# Side-chain changes in a nanobody modelled against a Cocleimonas CBS domain protein

## The starting design

The starting design was a nanobody (VHH) directed at a CBS domain protein from Cocleimonas. The structures and binding outcomes described here were all computed, and none was measured.

Target sequence: MKTINQILDVKGNQVYVTTPETCVIDAVKEMAKMKCGALIVLQESDIVGVITEQDFTRRVLLNDLDTNKTKVGEVMSSEVAVIEPQKTVSEGMAIMTDKRIRHLPVIDSNNDLIGIISIGDLVKEVIAEQETIIGQLEQYIHS

Starting nanobody: QVQLVESGGGLVQPGRSLRLSCAASGYTISNRAIAWYRQAPGKQRELVASIFPSGYTNYADSVKGRFTISRDNGKNTVYLQMNSLKPEDTAVYYCNVMGTNYWGQGTQVTVSS

Predicted complex (target, then binder):
């Protein structure tokens, strides 16, 4: 099973971040411009939350909050789990399932944020690995 | 070796301007959010301004309209233009690659008559 670091090598190391003091409309504009569905919320060097497009819809729009005055820190998901790059895809999926979260910031041994992994990234890798195993078995059977 | 080197600080009179620079070496900052922080003696470090890979910028309320953060990716450098300086802007100013332990050593800004 591949490691999180191997997925980041293919996916890229772009880190999508914001701050608790950013207005939610500006956070959504950032997601749109960077074509991502989530931002990691940072206060200094600390990860303090994650905000997603779903958070914007459910916590801002459905509650009729003013998007120009509401801050990310007011509506973000503050229960954050992280993962180290040497962990496996299975370990990442287990954390996401246990915590009921869809994104994991990746933190290296120096406590530096080096990337973000989504449930979709992990599922894509599982599917690709299964296709490889099936192809190897088919080749073995037909030899 | 990753280094962030701040420069441009000094002693100035109220109402004057300074331009701080944060030059990065050993690390490409174009795809990262970069922040300026400041810390006055006896106070907690506070976020002053940030710039994001998209070009979006954010400012503390106390500096809005007076400070401008900008980035020159060709020089791997971030700037903080500080206009209309006040005594309460006196602090050590640090730059940081957000989400990392990459910090500069700081540059002193003193605003005094």
């Amino acid at each position: 099973m591949k490691t999180i670091n191997q997925i980041l090598d293919v996916k890229g190391n772009q880190v999508y971040v914001t701050t608790p003091e950013t207005c939610v409309i500006d956070a959504v504009k950032e997601m749109a411009k960077m074509k991502c569905g989530a931002l990691i919320v940072l206060q200094e060097s600390d990860i303090v939350g994650v905000i997603t497009e779903q958070d914007f819809t459910r916590r801002v729009l459905l509650n009729d909050l003013d998007t120009n005055k509401t801050k990310v820190g007011e509506v973000m998901s503050s229960e954050v789990a992280v993962i180290e790059p040497q962990k496996t895809v299975s370990e990442g999926m287990a954390i996401m399932t246990d915590k009921r979260i869809r994104h994991l910031p990746v933190i290296d041994s120096n406590n530096d944020l080096i990337g973000i992994i989504s449930i979709g990234d992990l599922v894509k890798e599982v599917i690709a690995e299964q296709e490889t195993i099936i192809g190897q078995l088919e080749q073995y059977i037909h030899s | 070796q990753v280094q962030l080197v701040e420069s441009g600080g000094g002693l100035v009179q109220p109402g004057r301007s300074l331009r701080l620079s944060c030059a990065a070496s050993g690390y490409t900052i174009s795809n990262r959010a970069i922040a300026w922080y400041r810390q006055a003696p006896g106070k907690q470090r506070e976020l002053v301004a940030s710039i994001f890979p998209s070009g979006y910028t954010n400012y503390a309320d106390s500096v809005k309209g007076r400070f401008t953060i900008s980035r020159d990716n060709g020089k791997n450098t971030v700037y903080l233009q500080m206009n209309s300086l006040k005594p309460e802007d006196t602090a050590v100013y640090y730059c940081n690659v957000m989400g990392t332990n990459y910090w500069g050593q700081g540059t002193q800004v003193t605003v005094s008559s």

Residues are numbered sequentially along each chain, without an antibody numbering scheme. CDR1 lay against target Q14 and V15. CDR2 spanned target loop residues V17 to T22 and a helix carrying D26, E30 and K33. CDR3 met target L42, S45, D112 and L113, while framework R45 formed a salt bridge with target E44.

Each variant was made from, and compared with, the best design up to that point, called the reference. All changes were in the nanobody.

## F52Y

With F52Y in CDR2, predicted binding was much stronger. Phenylalanine had rested against target V17 and T18, whereas tyrosine touched only V17. The added hydroxyl may suit the polar surroundings, but it had no identified hydrogen-bond partner, so the contacts did not explain the gain. This variant became the reference.

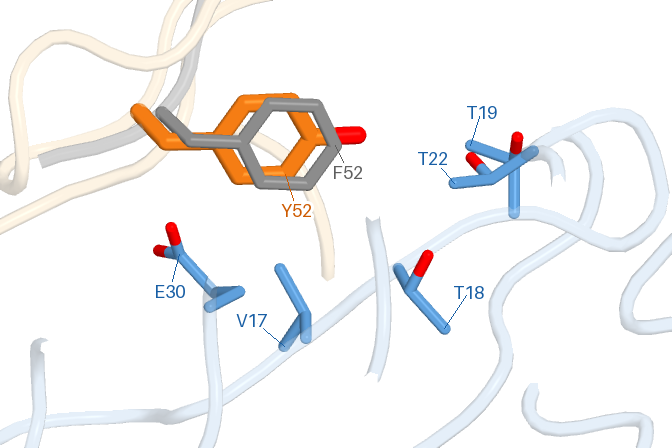
F52Y near target V17, T18 and E30, with the old side chain gray, the new one orange and target residues blue. The close-ups each come from a single predicted structure, whose polar contacts are dashed; the discussion ignores those that don't recur across predictions.

## R32Y

R32Y in CDR1 was predicted to impair binding severely. Arginine had lain against target V15 and hydrogen-bonded to the backbone of L113. The variant could not be placed reliably, leaving the cause unclear, and R32 was retained.

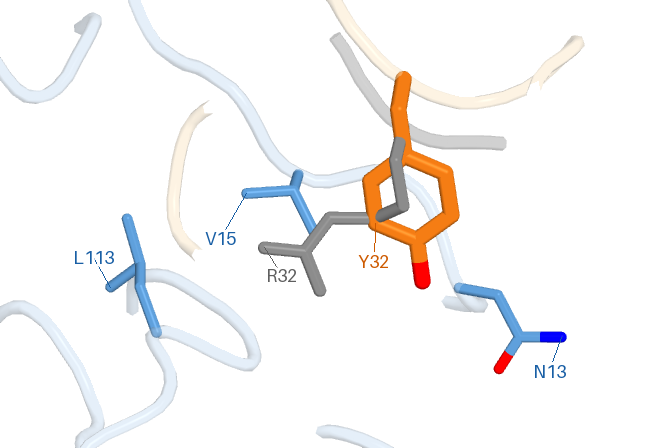
R32Y with target N13, V15 and L113.

## S54H

Computed binding went down sharply with S54H in CDR2. Serine had sat against target K33 and M34, hydrogen-bonding to E30 and, through its backbone, to K33. No dependable pose emerged with histidine, whose ring may be too large so close to the helix. Serine stayed.

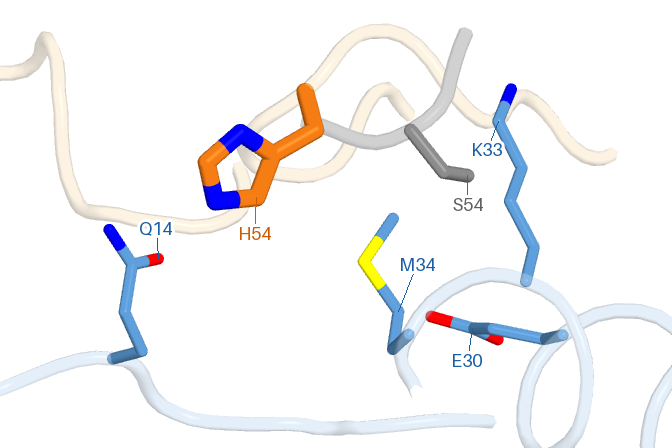
S54H beside target E30, K33 and M34.

## Y52R

Y52R greatly decreased predicted affinity. Arginine kept tyrosine's contact with target V17 and added hydrogen bonds to T18 and the V17 backbone, plus a salt bridge with E30. However, nanobody S54 lost its packing against target K33, and T100 its backbone bond to target S45. The new polar contacts apparently could not make up for the ring and these losses, and Y52 was kept.

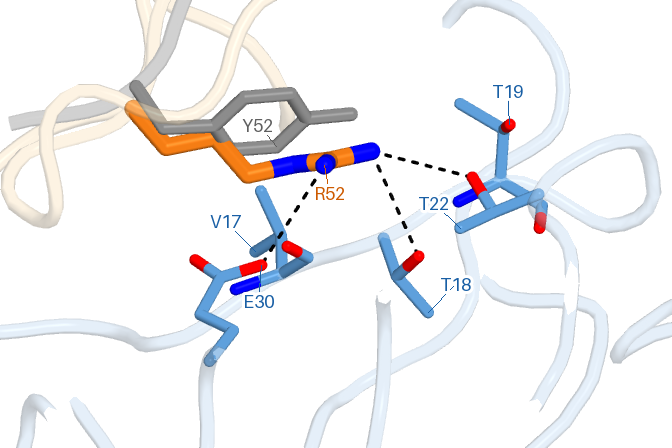
Y52R among target V17, T18 and E30.

## N101H

The modelled interface improved with N101H in CDR3. Asparagine had hydrogen-bonded to the backbone of target N110 and, through its own backbone, to D112. Histidine gave up the former bond but lay against both residues and added a side-chain bond to D112. A ring that can also donate a hydrogen bond plausibly suits this acidic loop. The change was carried forward.

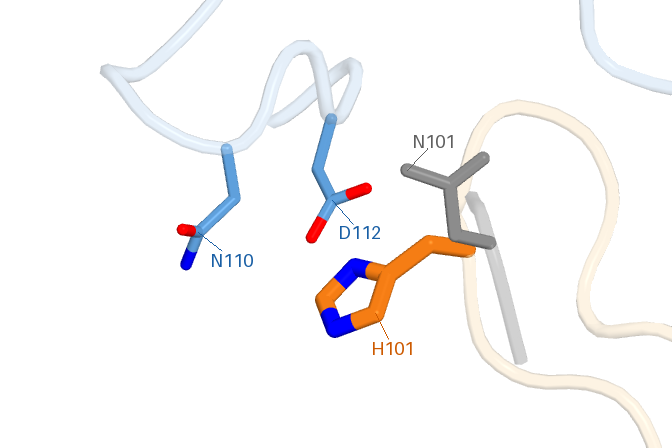
N101H next to target N110 and D112.

## Y56W

Predicted binding was weaker after Y56W in CDR2. Tryptophan still touched target D26 but lacked the hydrogen bond that tyrosine had made to it. Framework Y37 also lost its bond to the target E44 backbone. The larger ring seemed not to repay these losses in this background, and the reference stood.

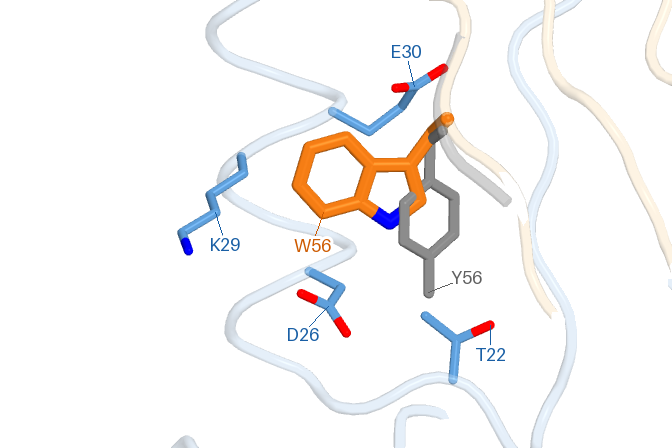
Y56W facing target T22, D26 and E30.

## P53L

P53L in CDR2 left predicted affinity essentially unchanged. Proline had only grazed target Q14, whereas leucine nestled against Q14, Y16 and M34. Nanobody N31 gained contact with target N13 and a backbone bond to V15, and S54 a backbone bond to target E30. Y37 lost its bond to target E44, perhaps offsetting these gains. The change was not adopted on its own.

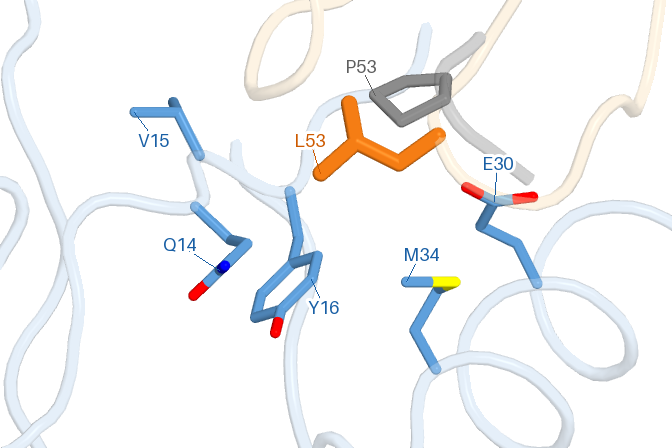
P53L with target Q14, Y16 and M34.

## P53S, M98I and H101N

Together, P53S, M98I and H101N made the modelled interface deteriorate markedly. They replaced the proline near target Q14, the methionine against L42 and the histidine bonded to D112. The resulting pose was too uncertain to interpret, and no single change could be blamed. None was kept.

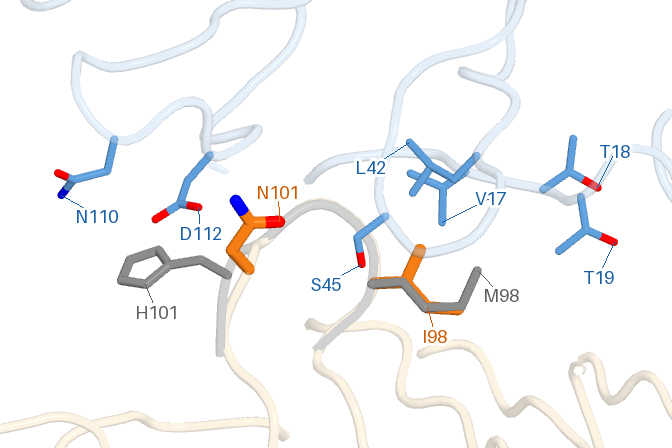
M98I and H101N, laid onto the reference pose, near target L42, N110 and D112.

## R32Y with H101 present

When R32Y was made in the reference carrying H101, computed binding went down steeply. Tyrosine kept the contact with target V15 but not arginine's bond to the L113 backbone. Nanobody G99 and T100 also lost their backbone bonds to target S45, suggesting that the change unsettled CDR3. Arginine remained.

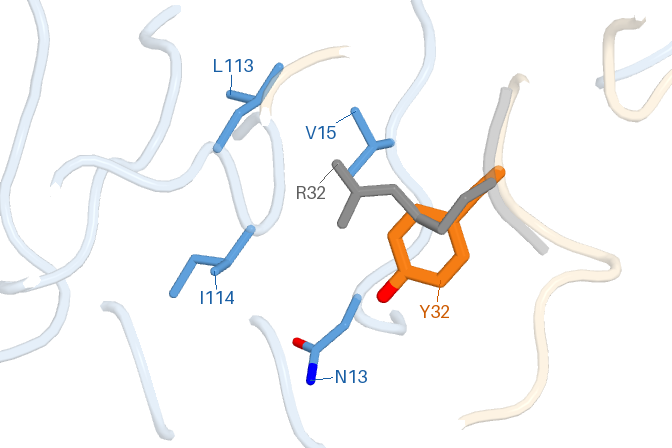
R32Y near target V15, L113 and I114.

## Y52F

The reversion Y52F gave much weaker predicted binding. Phenylalanine touched target T18 as well as V17, and CDR1 gained contacts with target N13. In CDR3, however, N96 and G99 lost hydrogen bonds to target S45, and M98 left target L42. The hydroxyl may therefore influence how the whole nanobody sits. Y52 was retained.

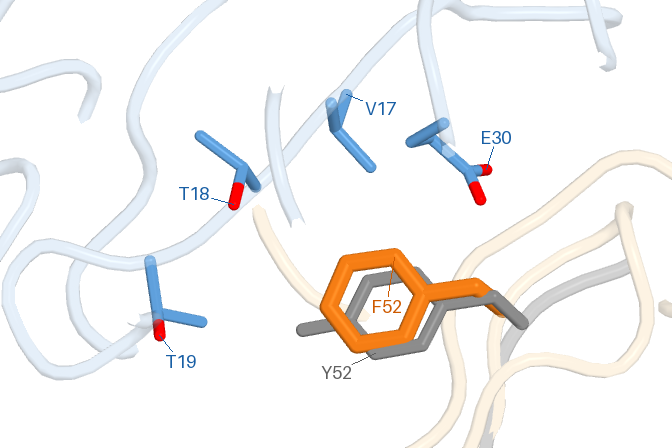
Y52F beside target V17, T18 and T19.

## Y102L

Predicted affinity decreased with Y102L in CDR3. Tyrosine had only brushed target D112, and leucine made no lasting contact. Nanobody N31 and H101 gained bonds, but Y37, N96 and M98 lost interactions with target E44, S45 and L42, respectively. Y102 may support the loop indirectly, and it was kept.

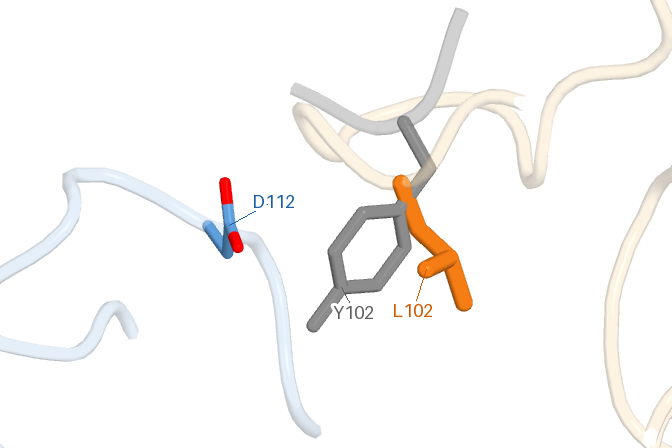
Y102L and target D112.

## R32Y, P53L and Y56W

Combining R32Y, P53L and Y56W was predicted to improve binding. Y32 now preserved both arginine's contact with target V15 and its bond to the L113 backbone. L53 filled in against target Q14, Y16 and M34 and made a backbone bond to E30. W56 lacked tyrosine's bond to target D26 but covered both T22 and D26. The N31 and S54 gains seen with P53L recurred, as did the lost Y37 bond.

None of these changes had helped alone, so the benefit appeared to depend on their combination. Leucine may have seated CDR1 and CDR2 in a way that accommodated the new rings. This variant became the reference.

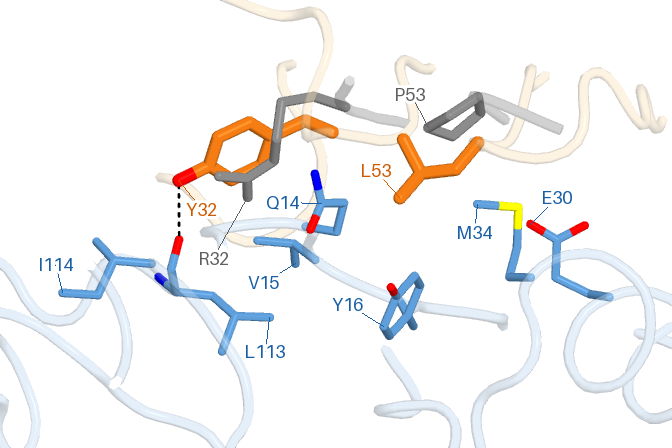
R32Y and P53L with target Q14, V15, Y16, M34 and L113.

## T100E

T100E in CDR3 caused a large decrease in predicted affinity. Threonine had rested against target D112. Glutamate kept the backbone bond to target S45 but brought a negative charge close to D112. The pose shifted, probably through repulsion, and nanobody N31 and Y32 lost contacts with target N13 and V15. Threonine stayed.

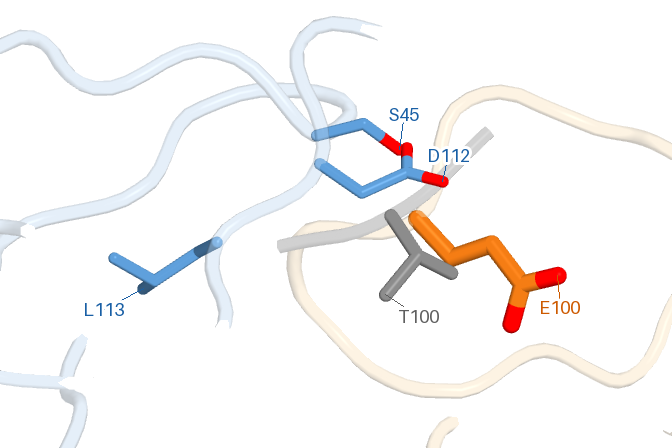
T100E near target S45, D112 and L113.

## Y32R, L53V and H101N

With Y32R, L53V and H101N, predicted binding was far weaker. R32 reproduced tyrosine's contacts. V53 still touched target Y16 and M34 but lost Q14 and the backbone bond to E30, while N101 kept only the backbone bond to target D112. The N31 and S54 contacts that had accompanied leucine also vanished. Smaller side chains at 53 and 101 may both have contributed, but their effects were not separated. The reference was unchanged.

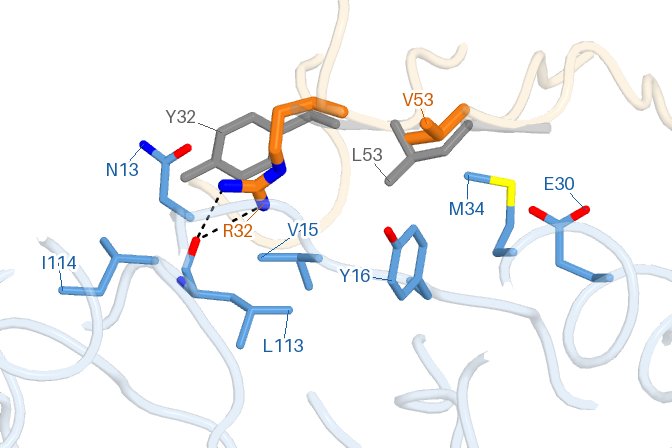
L53V and Y32R with target V15, Y16, M34 and L113.

## G99R

G99R in CDR3 was predicted to impair binding heavily. Glycine's backbone had hydrogen-bonded to target S45 and the L113 backbone. The variant found no trustworthy pose, possibly because so close an approach leaves no room for a long side chain. Glycine was retained.

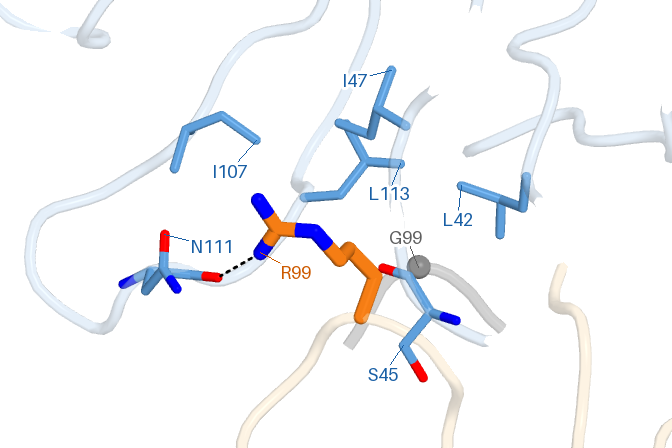
G99R among target L42, S45, I107 and L113.

## S54N

The modelled interface deteriorated substantially with S54N. Asparagine still touched target K33 and M34 but lost serine's hydrogen bonds to E30 and K33. Nanobody L53 also lost its bond to target E30, and M98 its contact with target V17. As with histidine, extra bulk probably spoiled the fit against the helix. S54 was kept.

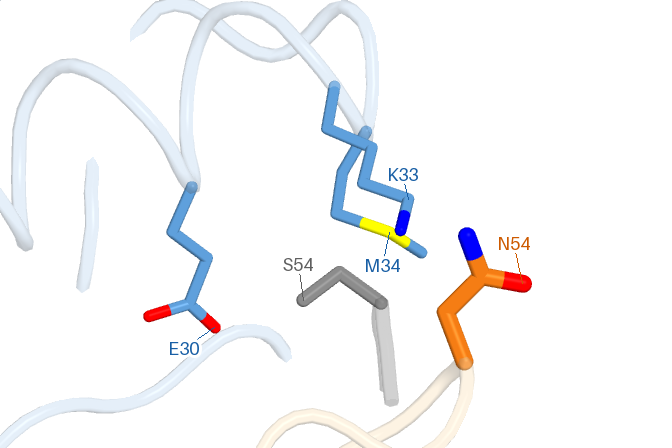
S54N against target E30, K33 and M34.

## Y52D

Computed binding went far down with Y52D. The ring against target V17 was gone, and the variant could not be positioned with confidence. Aspartate offers little nonpolar surface and may also be repelled by target E30. Tyrosine remained.

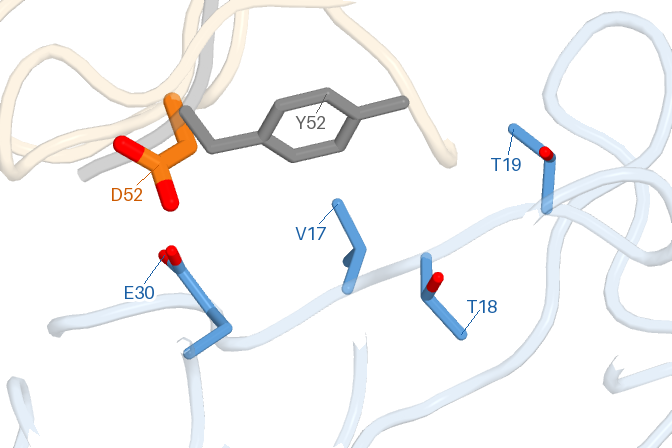
Y52D, laid onto the reference pose, near target V17, T18 and E30.

## L53I

L53I decreased predicted affinity. Isoleucine kept the contacts with target Q14, Y16 and M34 and added V15, but the backbones of nanobody residues 53 and 54 no longer bonded to target E30. Branching next to the backbone may hinder this geometry, since the valine-containing variant lost the same bonds. Leucine stayed.

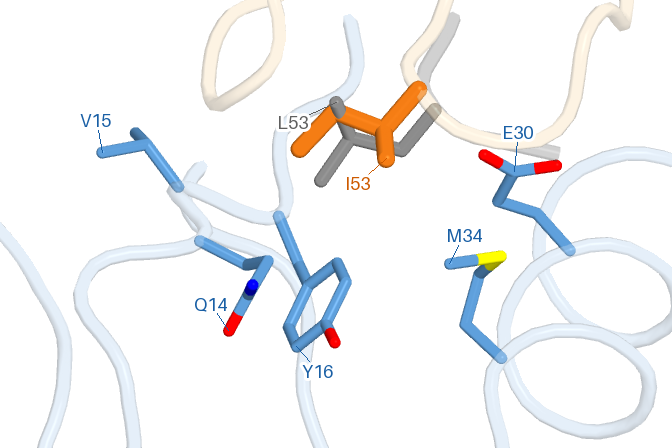
L53I with target Q14, Y16, E30 and M34.

## The final design and the target's preferences

The best design carried R32Y, F52Y, P53L, Y56W and N101H. Its interface was modelled with confidence, and its predicted binding was much stronger than that of the starting nanobody.

Final nanobody: QVQLVESGGGLVQPGRSLRLSCAASGYTISNYAIAWYRQAPGKQRELVASIYLSGWTNYADSVKGRFTISRDNGKNTVYLQMNSLKPEDTAVYYCNVMGTHYWGQGTQVTVSS

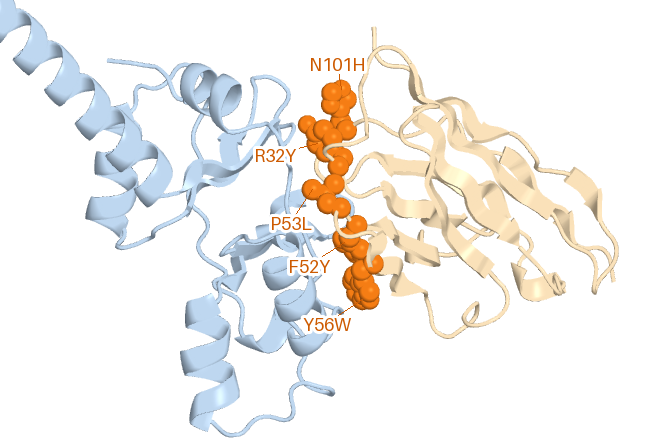
The whole final complex, with the target pale blue, the nanobody pale orange and side chains that differ from the start as orange spheres.

In CDR2, the predictions favored tyrosine at 52 against target V17, and a small serine at 54 bonding to the helix at target E30 and K33. Leucine at 53, against target Q14, Y16 and M34, was favored as part of a set with Y32 in CDR1 and W56. Neither of those aromatic changes was favored alone.

In CDR3, the predictions favored glycine at 99 for backbone bonding to target S45 and L113, and uncharged threonine at 100 and histidine at 101 beside target D112. Tyrosine was preferred to leucine at 102. Nanobody N31, R45, N96 and M98 completed the interface, although none was varied alone.

The predictions disfavored phenylalanine or a charged residue at 52, isoleucine in place of L53, larger side chains at 54 or 99, and a negative charge at 100. Added local contacts tended not to help when backbone hydrogen bonds to target E30 or S45 were lost.